Q: How can a nanobody match a surface that mixes greasy side chains with polar and positively charged ones? The target is a DUF4440 domain-containing protein from Alphaproteobacteria.

Target: MSDLRAELDAWCQSYVAAFNKEDADAIAAHWTFPAVTTQKGRSFAFKSAEHFAKNTGLLLGFYRAQRVHRVERRIEDVLSLHRDAVSMTVADAMFTDDGTEIVHWQAAYVLQRIDGQWKAVMAVADGETDAWAAHGTPLGG

Starting nanobody: EVQLVESGGGLVQAGGSLRLSCVASGIISDLDYAAWYRQPPGNERDWVATIRNGATAYADSVKGRFTVSRDNAKNTLYLQMNSLEPEDTATYYCWDVFLDIWGQGTLVTVSS

The two are predicted to dock like this:
């Protein structure tokens, strides 16, 4: 396994662990700012970790209300864009505490290596938005 | 520059109702992703309700009494507050999630 794939696996495991602990600040620490998420043909800019964490906290509240207990992520593809930049697609799924799958989707990230650490700078969130809509409980991203 | 302006606050007796409005100016903000917060006198700003592209969530203290809604045509976010209690006394703020901007606030005073 290449050093790149191992580093990205570690980033994903750390990111998912932060979500599973409902730790919005730890989630935001995986990002560099300014950052962008996109969905439904719109782009949303986050200026700072504080801004991103505030939004993430609201999302975590939504997930709790839907009985989300655990998030899983698997890397599907990695495209090296530059020695310090990649695009990465992932398969995500969310589960209740008894192991029942609630939703699953695909997402994409652009990551940059900054000071030796991988940080997300962009994400494509259409997959999650579509999954929650199909579940009958719309999530606005 | 985008601005948020809250209105509709005032003095109301316990058990009464108020509807707050938040109007966004500027082409970028459409309040699809917005929240209401409140700051009781001498306290921190607390989350009240969120709207995210039609999905809504509420703080436990206001569930069943408050309803957030949005008027797309008027670029306006509403907070309908029913069965008001003295503990609801606060300055209410509108927050645009993605622009990270706040309005100036509107004061709600609930008398016992």
């Amino acid at each position: 396994m290449s050093d790149l794939r191992a580093e990205l696996d570690a980033w994903c495991q750390s990111y998912v662990a932060a979500f599973n602990k409902e730790d919005a600040d730890a989630i935001a620490a995986h990002w560099t700012f300014p950052a962008v998420t996109t969905q439904k043909g719109r782009s949303f800019a986050f200026k700072s970790a504080e801004h991103f964490a505030k939004n993430t906290g609201l999302l975590l509240g939504f997930y709790r209300a839907q009985r989300v207990h655990r998030v899983e992520r698997r890397i599907e593809d990695v495209l090296s864009l530059h020695r310090d930049a990649v695009s990465m697609t992932v398969a995500d799924a969310m589960f209740t505490d008894d192991g029942t799958e609630i939703v699953h989707w695909q997402a994409a990230y652009v990551l940059q290596r900054i000071d030796g650490q991988w940080k997300a700078v962009m994400a494509v969130a259409d997959g999650e938005t579509d999954a929650w809509a199909a579940h009958g409980t719309p999530l606005g991203g | 520059e985008v601005q948020l302006v809250e209105s509709g606050g005032g003095l109301v007796q316990a058990g009464g109702s108020l509807r707050l409005s938040c109007v966004a100016s500027g082409i970028i903000s459409d309040l699809d992703y917005a929240a209401w917060y409140r700051q009781p006198p001498g306290n921190e700003r607390d989350w009240v309700a969120t709207i995210r592209n039609g999905a809504t969530a509420y703080a436990d203290s206001v569930k069943g009494r408050f309803t957030v809604s949005r008027d797309n045509a008027k670029n306006t976010l509403y907070l309908q507050m029913n069965s008001l209690e003295p503990e609801d006394t606060a300055t209410y703020y509108c927050w645009d999630v993605f622009l990270d901007i706040w309005g100036q606030g509107t004061l709600v005073t609930v008398s016992s």

A: It has to cover the nonpolar parts without stranding polar groups. All structures and binding outcomes here are computed, not measured. Numbering runs sequentially along each chain, without an antibody scheme.

Q: Taking edited residues as the binder's and their contact partners as the target's, what do F98Q and L99N do?

A: In CDR3, Phe98 rests against Phe44 and Phe46, while Leu99 grazes Lys47. The variant scores below the start. Its placement is uncertain, so contacts cannot explain why.

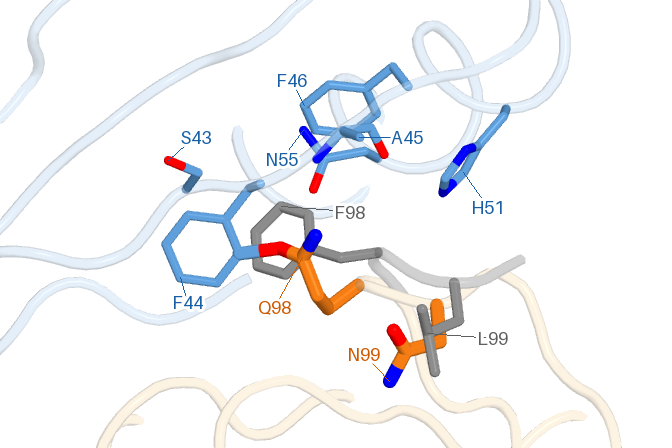
F98Q and L99N near target Phe44 and Phe46, with old side chains gray, new ones orange and target residues blue. Dashes in these pictures mark polar contacts in a single prediction; some don't hold up in repeat predictions, and the text doesn't count them.

Q: And F98Y with L99N?

A: Replacing the same residues this way is predicted to improve binding, giving a new running best. Tyr98 keeps Phe44, Asn99 has no stable partner, and the pose shifts, moving binder Tyr33's hydrogen bond from Gln39 to Asn55. Only position 98 separates these two variants, suggesting that a ring suits it.

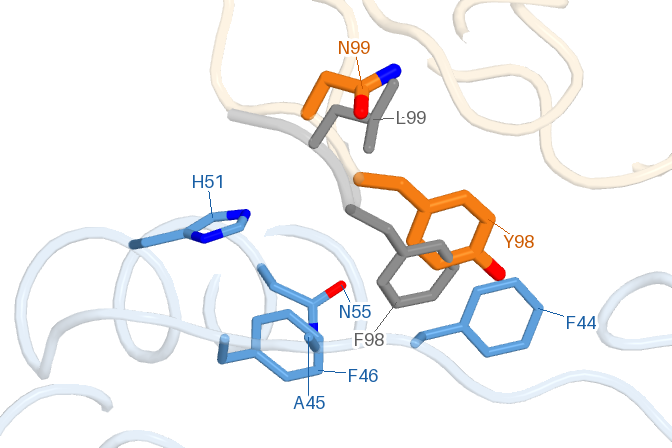
F98Y and L99N near target Phe44 and Phe46.

Q: What about I28G and N53M?

A: Ile28 in CDR1 makes no lasting contact; Asn53 in CDR2 lies against Gly140 and Gly141. The pair is predicted to be advantageous and is carried forward. Gly28 stays free, Met53 meets Lys40, and binder Asp100 regains a salt bridge to Lys54. Methionine may suit lysine's hydrocarbon stem, though neither edit is isolated.

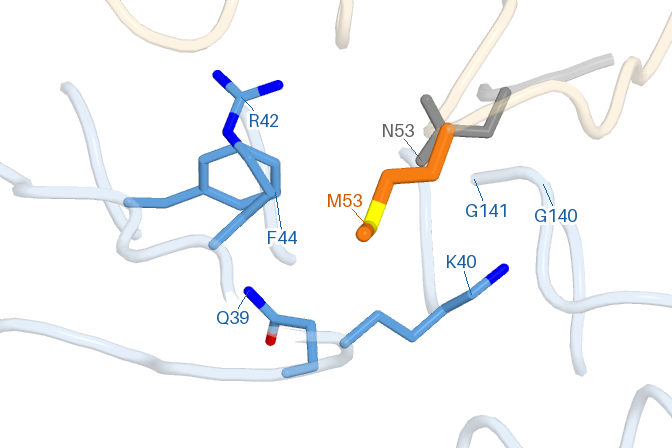
N53M near target Lys40, Gly140 and Gly141.

Q: How do R52Y and A55G fare?

A: These CDR2 residues touch Gly140 and Pro138, respectively. The variant is a poorer predicted binder. In a shifted pose, Tyr52 reaches Asn55, Leu58 and Leu59, while Gly55 makes only glancing contacts. Losing the binder's Asp32 bridge to Arg42 and Tyr33 bond to Asn55 may outweigh the gains.

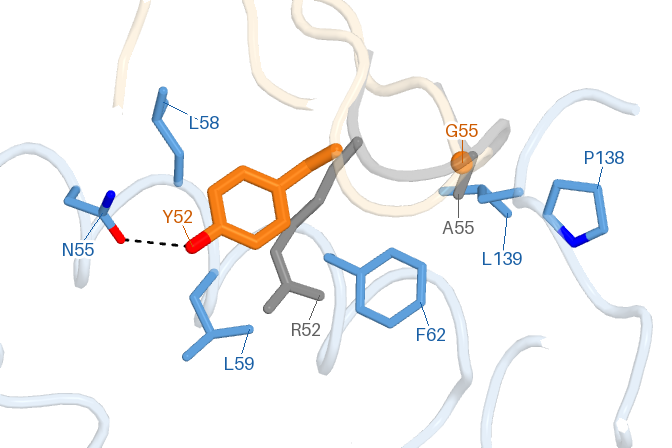
R52Y and A55G near target Asn55, Leu59 and Pro138, with the old binder laid onto the new pose.

Q: What follows from T50A and Y98Q?

A: Thr50 in CDR2 brushes Leu58, Gly140 and Gly141; Tyr98 leans on Phe44. The edits are expected to reduce affinity. Ala50 packs against Leu58 and Gln98 retains Phe44, so the contacts offer no clear explanation.

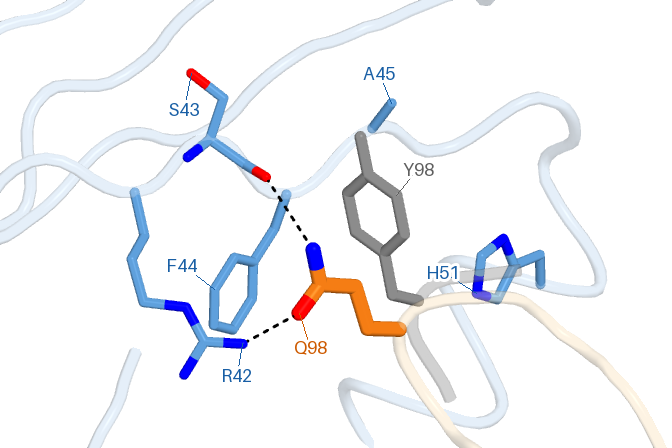
Y98Q near target Phe44.

Q: And D30L with Y33F, in CDR1?

A: Asp30 forms a salt bridge with Arg42; Tyr33 touches Phe44 and Leu58 and hydrogen-bonds to Asn55. This variant scores far below the running best. The pose shifts, with Leu30 against Arg42 and Phe33 against Asn55 and Leu58. Packing probably cannot replace the missing charge and hydroxyl.

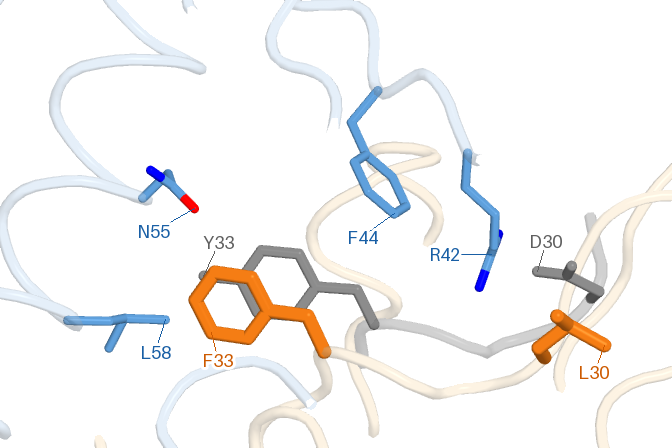
D30L and Y33F near target Arg42, Asn55 and Leu58.

Q: What happens with D32K and V97A?

A: Asp32 in CDR1 pairs with Arg42, and Val97's backbone in CDR3 hydrogen-bonds to His51. The change is predicted to be severely damaging. No reliable pose emerges, though lysine might be repelled by the target's arginine.

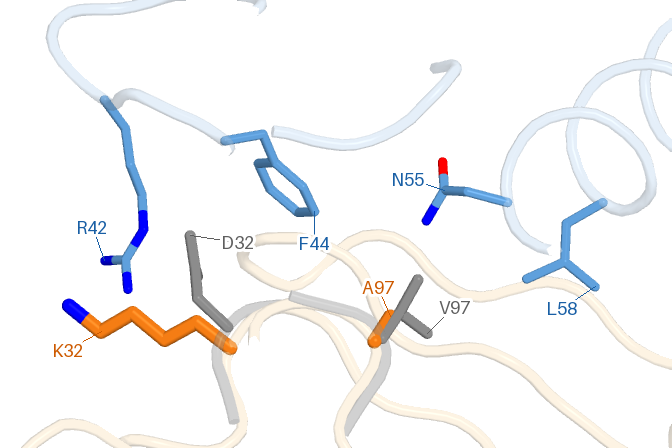
D32K and V97A near target Arg42, Asn55 and Leu58.

Q: What about D30E and D32T?

A: Both aspartates form salt bridges with Arg42. Replacing them is predicted to impair binding. Glu30 finds no steady partner and Thr32 only skims Arg42, suggesting that the placement of a charge matters as well as its sign.

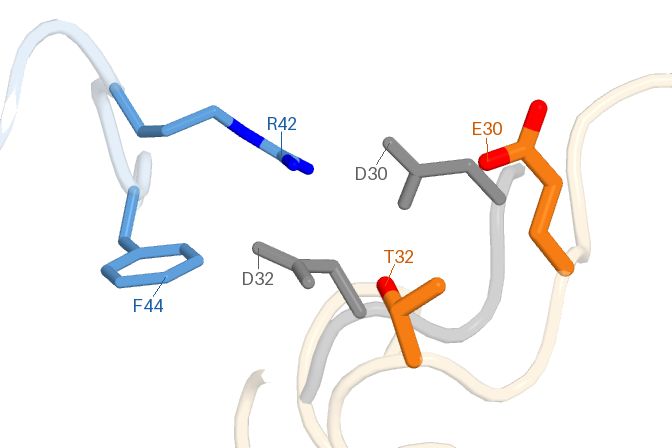
D30E and D32T near target Arg42.

Q: And Y33F with M53Q?

A: Tyr33 contacts Phe44, Asn55 and Leu58, and Met53 lies against Lys40. The result is a much poorer predicted binder. The pose moves, leaving Phe33 on Leu58 and Gln53 on Gly140. Both Phe33 variants lose the hydrogen bond to Asn55, a plausible shared cause.

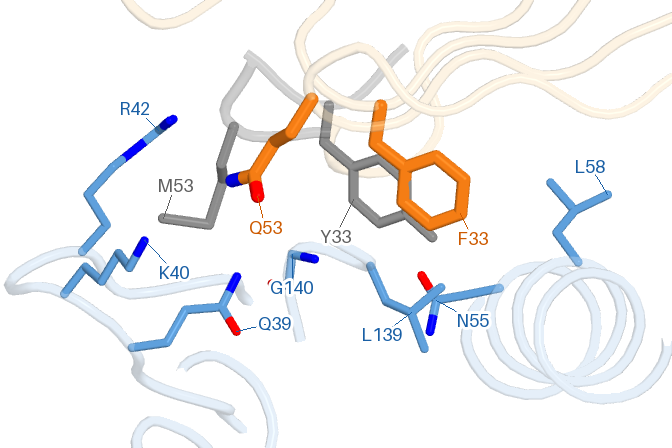
Y33F and M53Q near target Lys40, Asn55, Leu58 and Gly140.

Q: What do Y33W and R52Y do?

A: Tyr33 has those same partners, and Arg52 touches Gly140. This pair is expected to enhance affinity greatly and becomes the running best. In a new pose, Trp33 hydrogen-bonds to Asn55 and covers Leu58 and Leu59, while Tyr52 nestles against Leu59, Phe62, Thr129 and Trp132. Binder Asp32 switches from Arg42 to Lys40. Covering this largely nonpolar helical surface likely helps, but the earlier R52Y variant suggests that tyrosine's value depends on its neighbours.

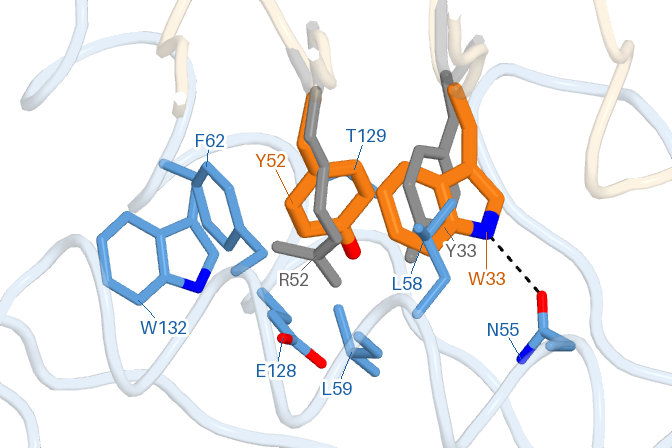
Y33W and R52Y near target Asn55, Leu59, Phe62 and Trp132, with the old binder laid onto the new pose.

Q: From there, what about W33Q and A35H?

A: Trp33 holds Asn55 and both leucines; Ala35, also in CDR1, touches Leu58. The variant scores far below the running best and has no dependable pose. Lost ring surface or crowding at position 35 could be responsible.

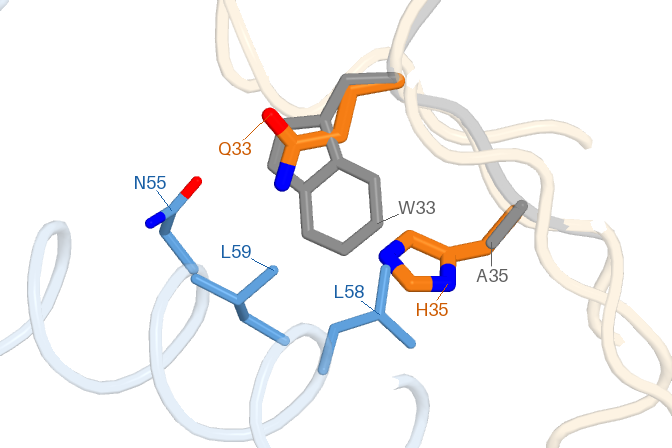
W33Q and A35H near target Asn55, Leu58 and Leu59, with the variant laid onto the earlier pose.

Q: And A35V with G54K?

A: Ala35 sits against Leu58, and Gly54 in CDR2 grazes Gly136. The edits are predicted to impair binding sharply. Lys54 reaches Ala133 and Gly136, but Val35 and binder Thr50 lose Leu58. The binder's Trp33 hydrogen bond and Asp100 salt bridge also disappear, so added bulk may disturb the fit.

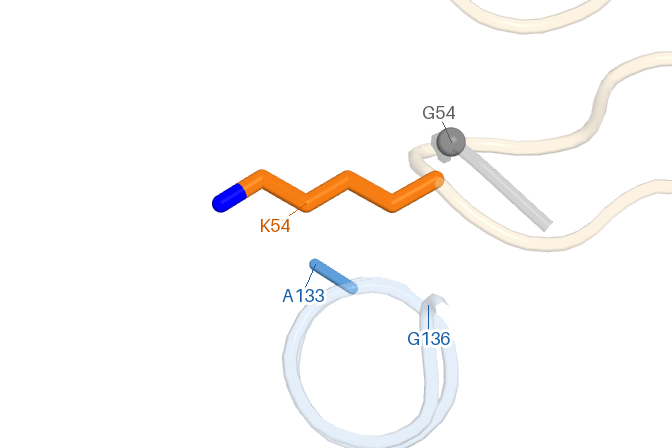
G54K near target Ala133 and Gly136.

Q: How do T50R and D100N fare?

A: Thr50 packs against Leu58; Asp100 in CDR3 touches His51 and pairs with Lys54. Together the edits are predicted to be highly damaging. The pose is unresolved, but a bulky charge beside leucine and a neutralized acid are both plausible costs.

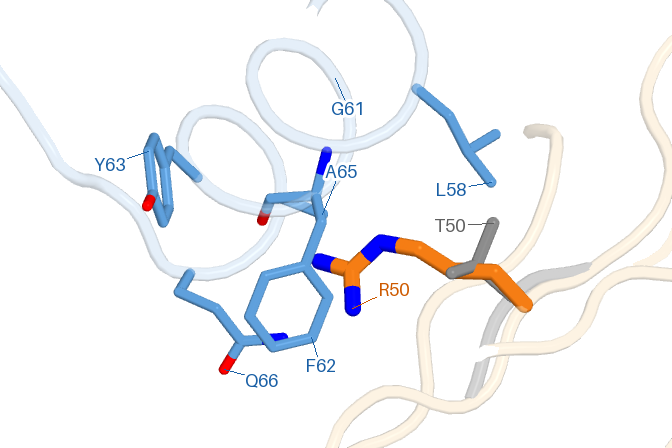
T50R near target Leu58 and Phe62, with the variant laid onto the earlier pose.

Q: What about W33L and Y98Q?

A: Trp33 engages Asn55 and the leucines, while Tyr98 now touches Gln39 and Phe44. This is a poorer predicted binder. Leu33 keeps both leucines and Gln98 keeps Phe44. New hydrogen bonds to His51 and Glu128 apparently cannot offset losing two rings and the Asn55 bond.

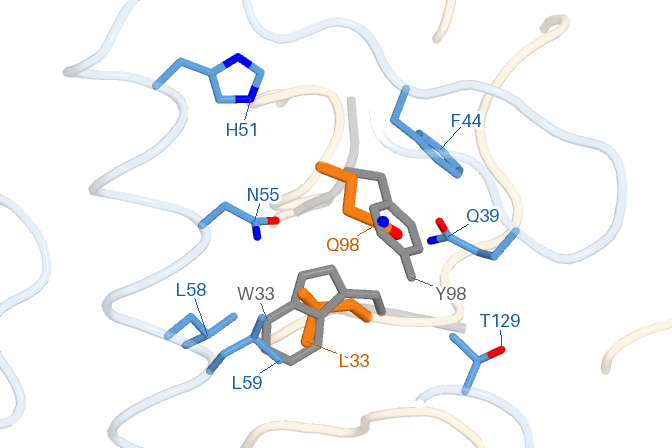
W33L and Y98Q near target Phe44, Asn55, Leu58 and Leu59.

Q: And Y52W with N99F?

A: Tyr52 lies against Leu59, Phe62, Thr129 and Trp132; Asn99 brushes Phe44. The pair is expected to reduce affinity. Trp52 keeps those partners and adds Glu128, while Phe99 hardly reaches Arg42. Binder Met53 loses Trp132, perhaps displaced by the larger ring.

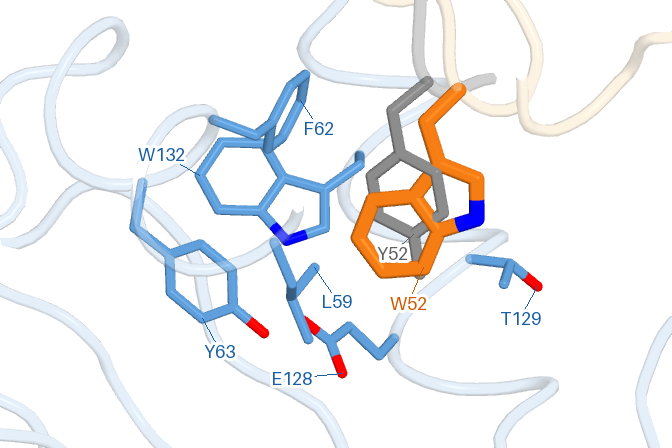
Y52W near target Phe62, Glu128 and Trp132.

Q: What comes of W33I and W95Y?

A: Trp33 spans Asn55 and the leucines; Trp95 in CDR3 covers Lys54 and Leu58. The variant scores far below the running best. The pose shifts, Ile33 has no stable contact, and Tyr95 keeps only Lys54. The smaller side chains probably leave the helix less well covered.

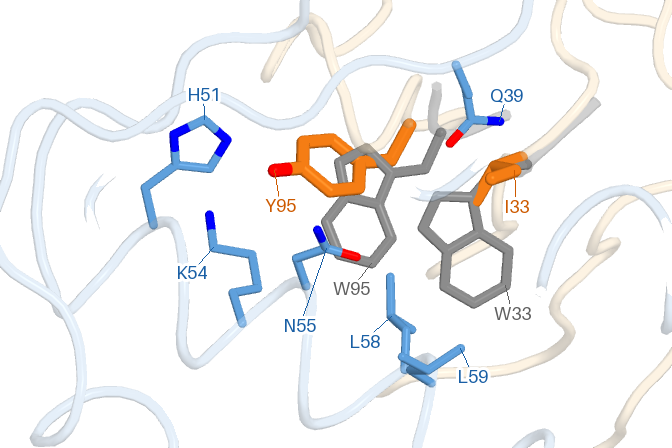
W33I and W95Y near target Lys54, Asn55 and Leu58.

Q: And G28D with W33F?

A: Gly28 skims Arg42 and Phe44, while Trp33 bonds to Asn55 beside the leucines. The edits are predicted to be damaging. Asp28 gains a backbone hydrogen bond to Arg42. Phe33 retains both leucines but lacks tryptophan's ring NH for Asn55, which may explain the drop.

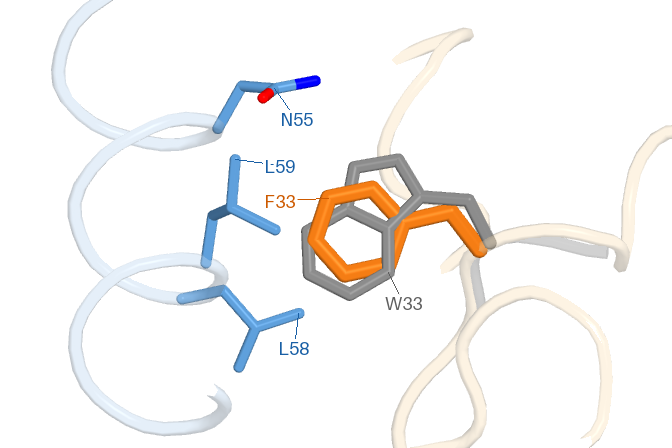
W33F near target Asn55, Leu58 and Leu59.

Q: What about D30N and D100S?

A: Asp30 bridges to Lys40 and Arg42; Asp100 pairs with Lys54 and touches His51. This variant is a far poorer predicted binder. Asn30 hydrogen-bonds to Arg42, and Ser100 merely grazes His51 and Asn55. The binder's Asp32 bridge and Trp33 hydrogen bond also go. Neutral groups seem inadequate opposite these positive charges.

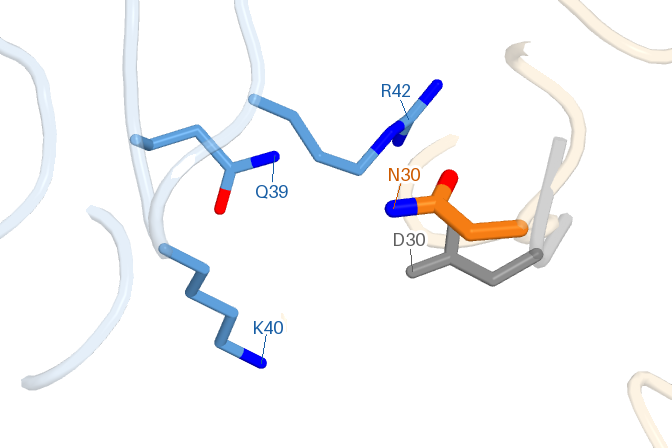
D30N near target Lys40 and Arg42.

Q: Which design is best overall?

A: The one carrying I28G, Y33W, R52Y, N53M, F98Y and L99N. It scores far above the start, with a confidently predicted interface.

Final nanobody: EVQLVESGGGLVQAGGSLRLSCVASGIGSDLDWAAWYRQPPGNERDWVATIYMGATAYADSVKGRFTVSRDNAKNTLYLQMNSLEPEDTATYYCWDVYNDIWGQGTLVTVSS

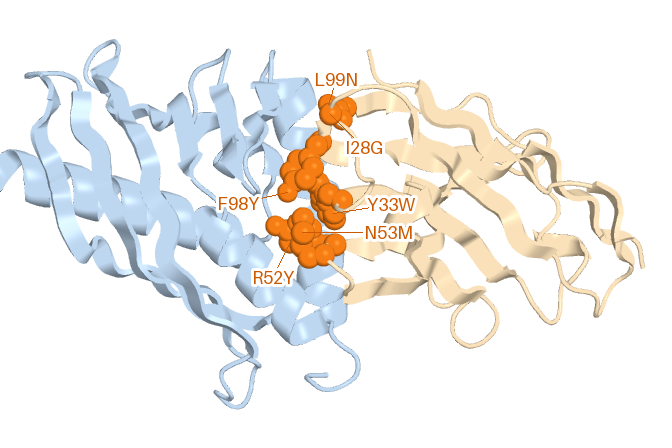
The final complex, with the target pale blue, the binder pale orange and side chains that differ from the start as orange spheres.

Q: What does this target want from a binder?

A: The predictions favor aromatic cover for its helices, flanked by acids. On the binder, that means Trp33 covering the leucines while bonding to Asn55, Tyr52 and Met53 against Trp132, Trp95 over Leu58, and a ring at position 98 beside Phe44. Aspartates at 30, 32 and 100 complement target Lys40, Arg42 and Lys54, and small residues at 35 and 50 fit against Leu58.

Because the edits come in pairs, most individual preferences remain inferences. The predictions nevertheless argue against neutralizing or reversing those acids, shrinking the rings at 33 and 95, or enlarging the side chains at 35, 50 and 52.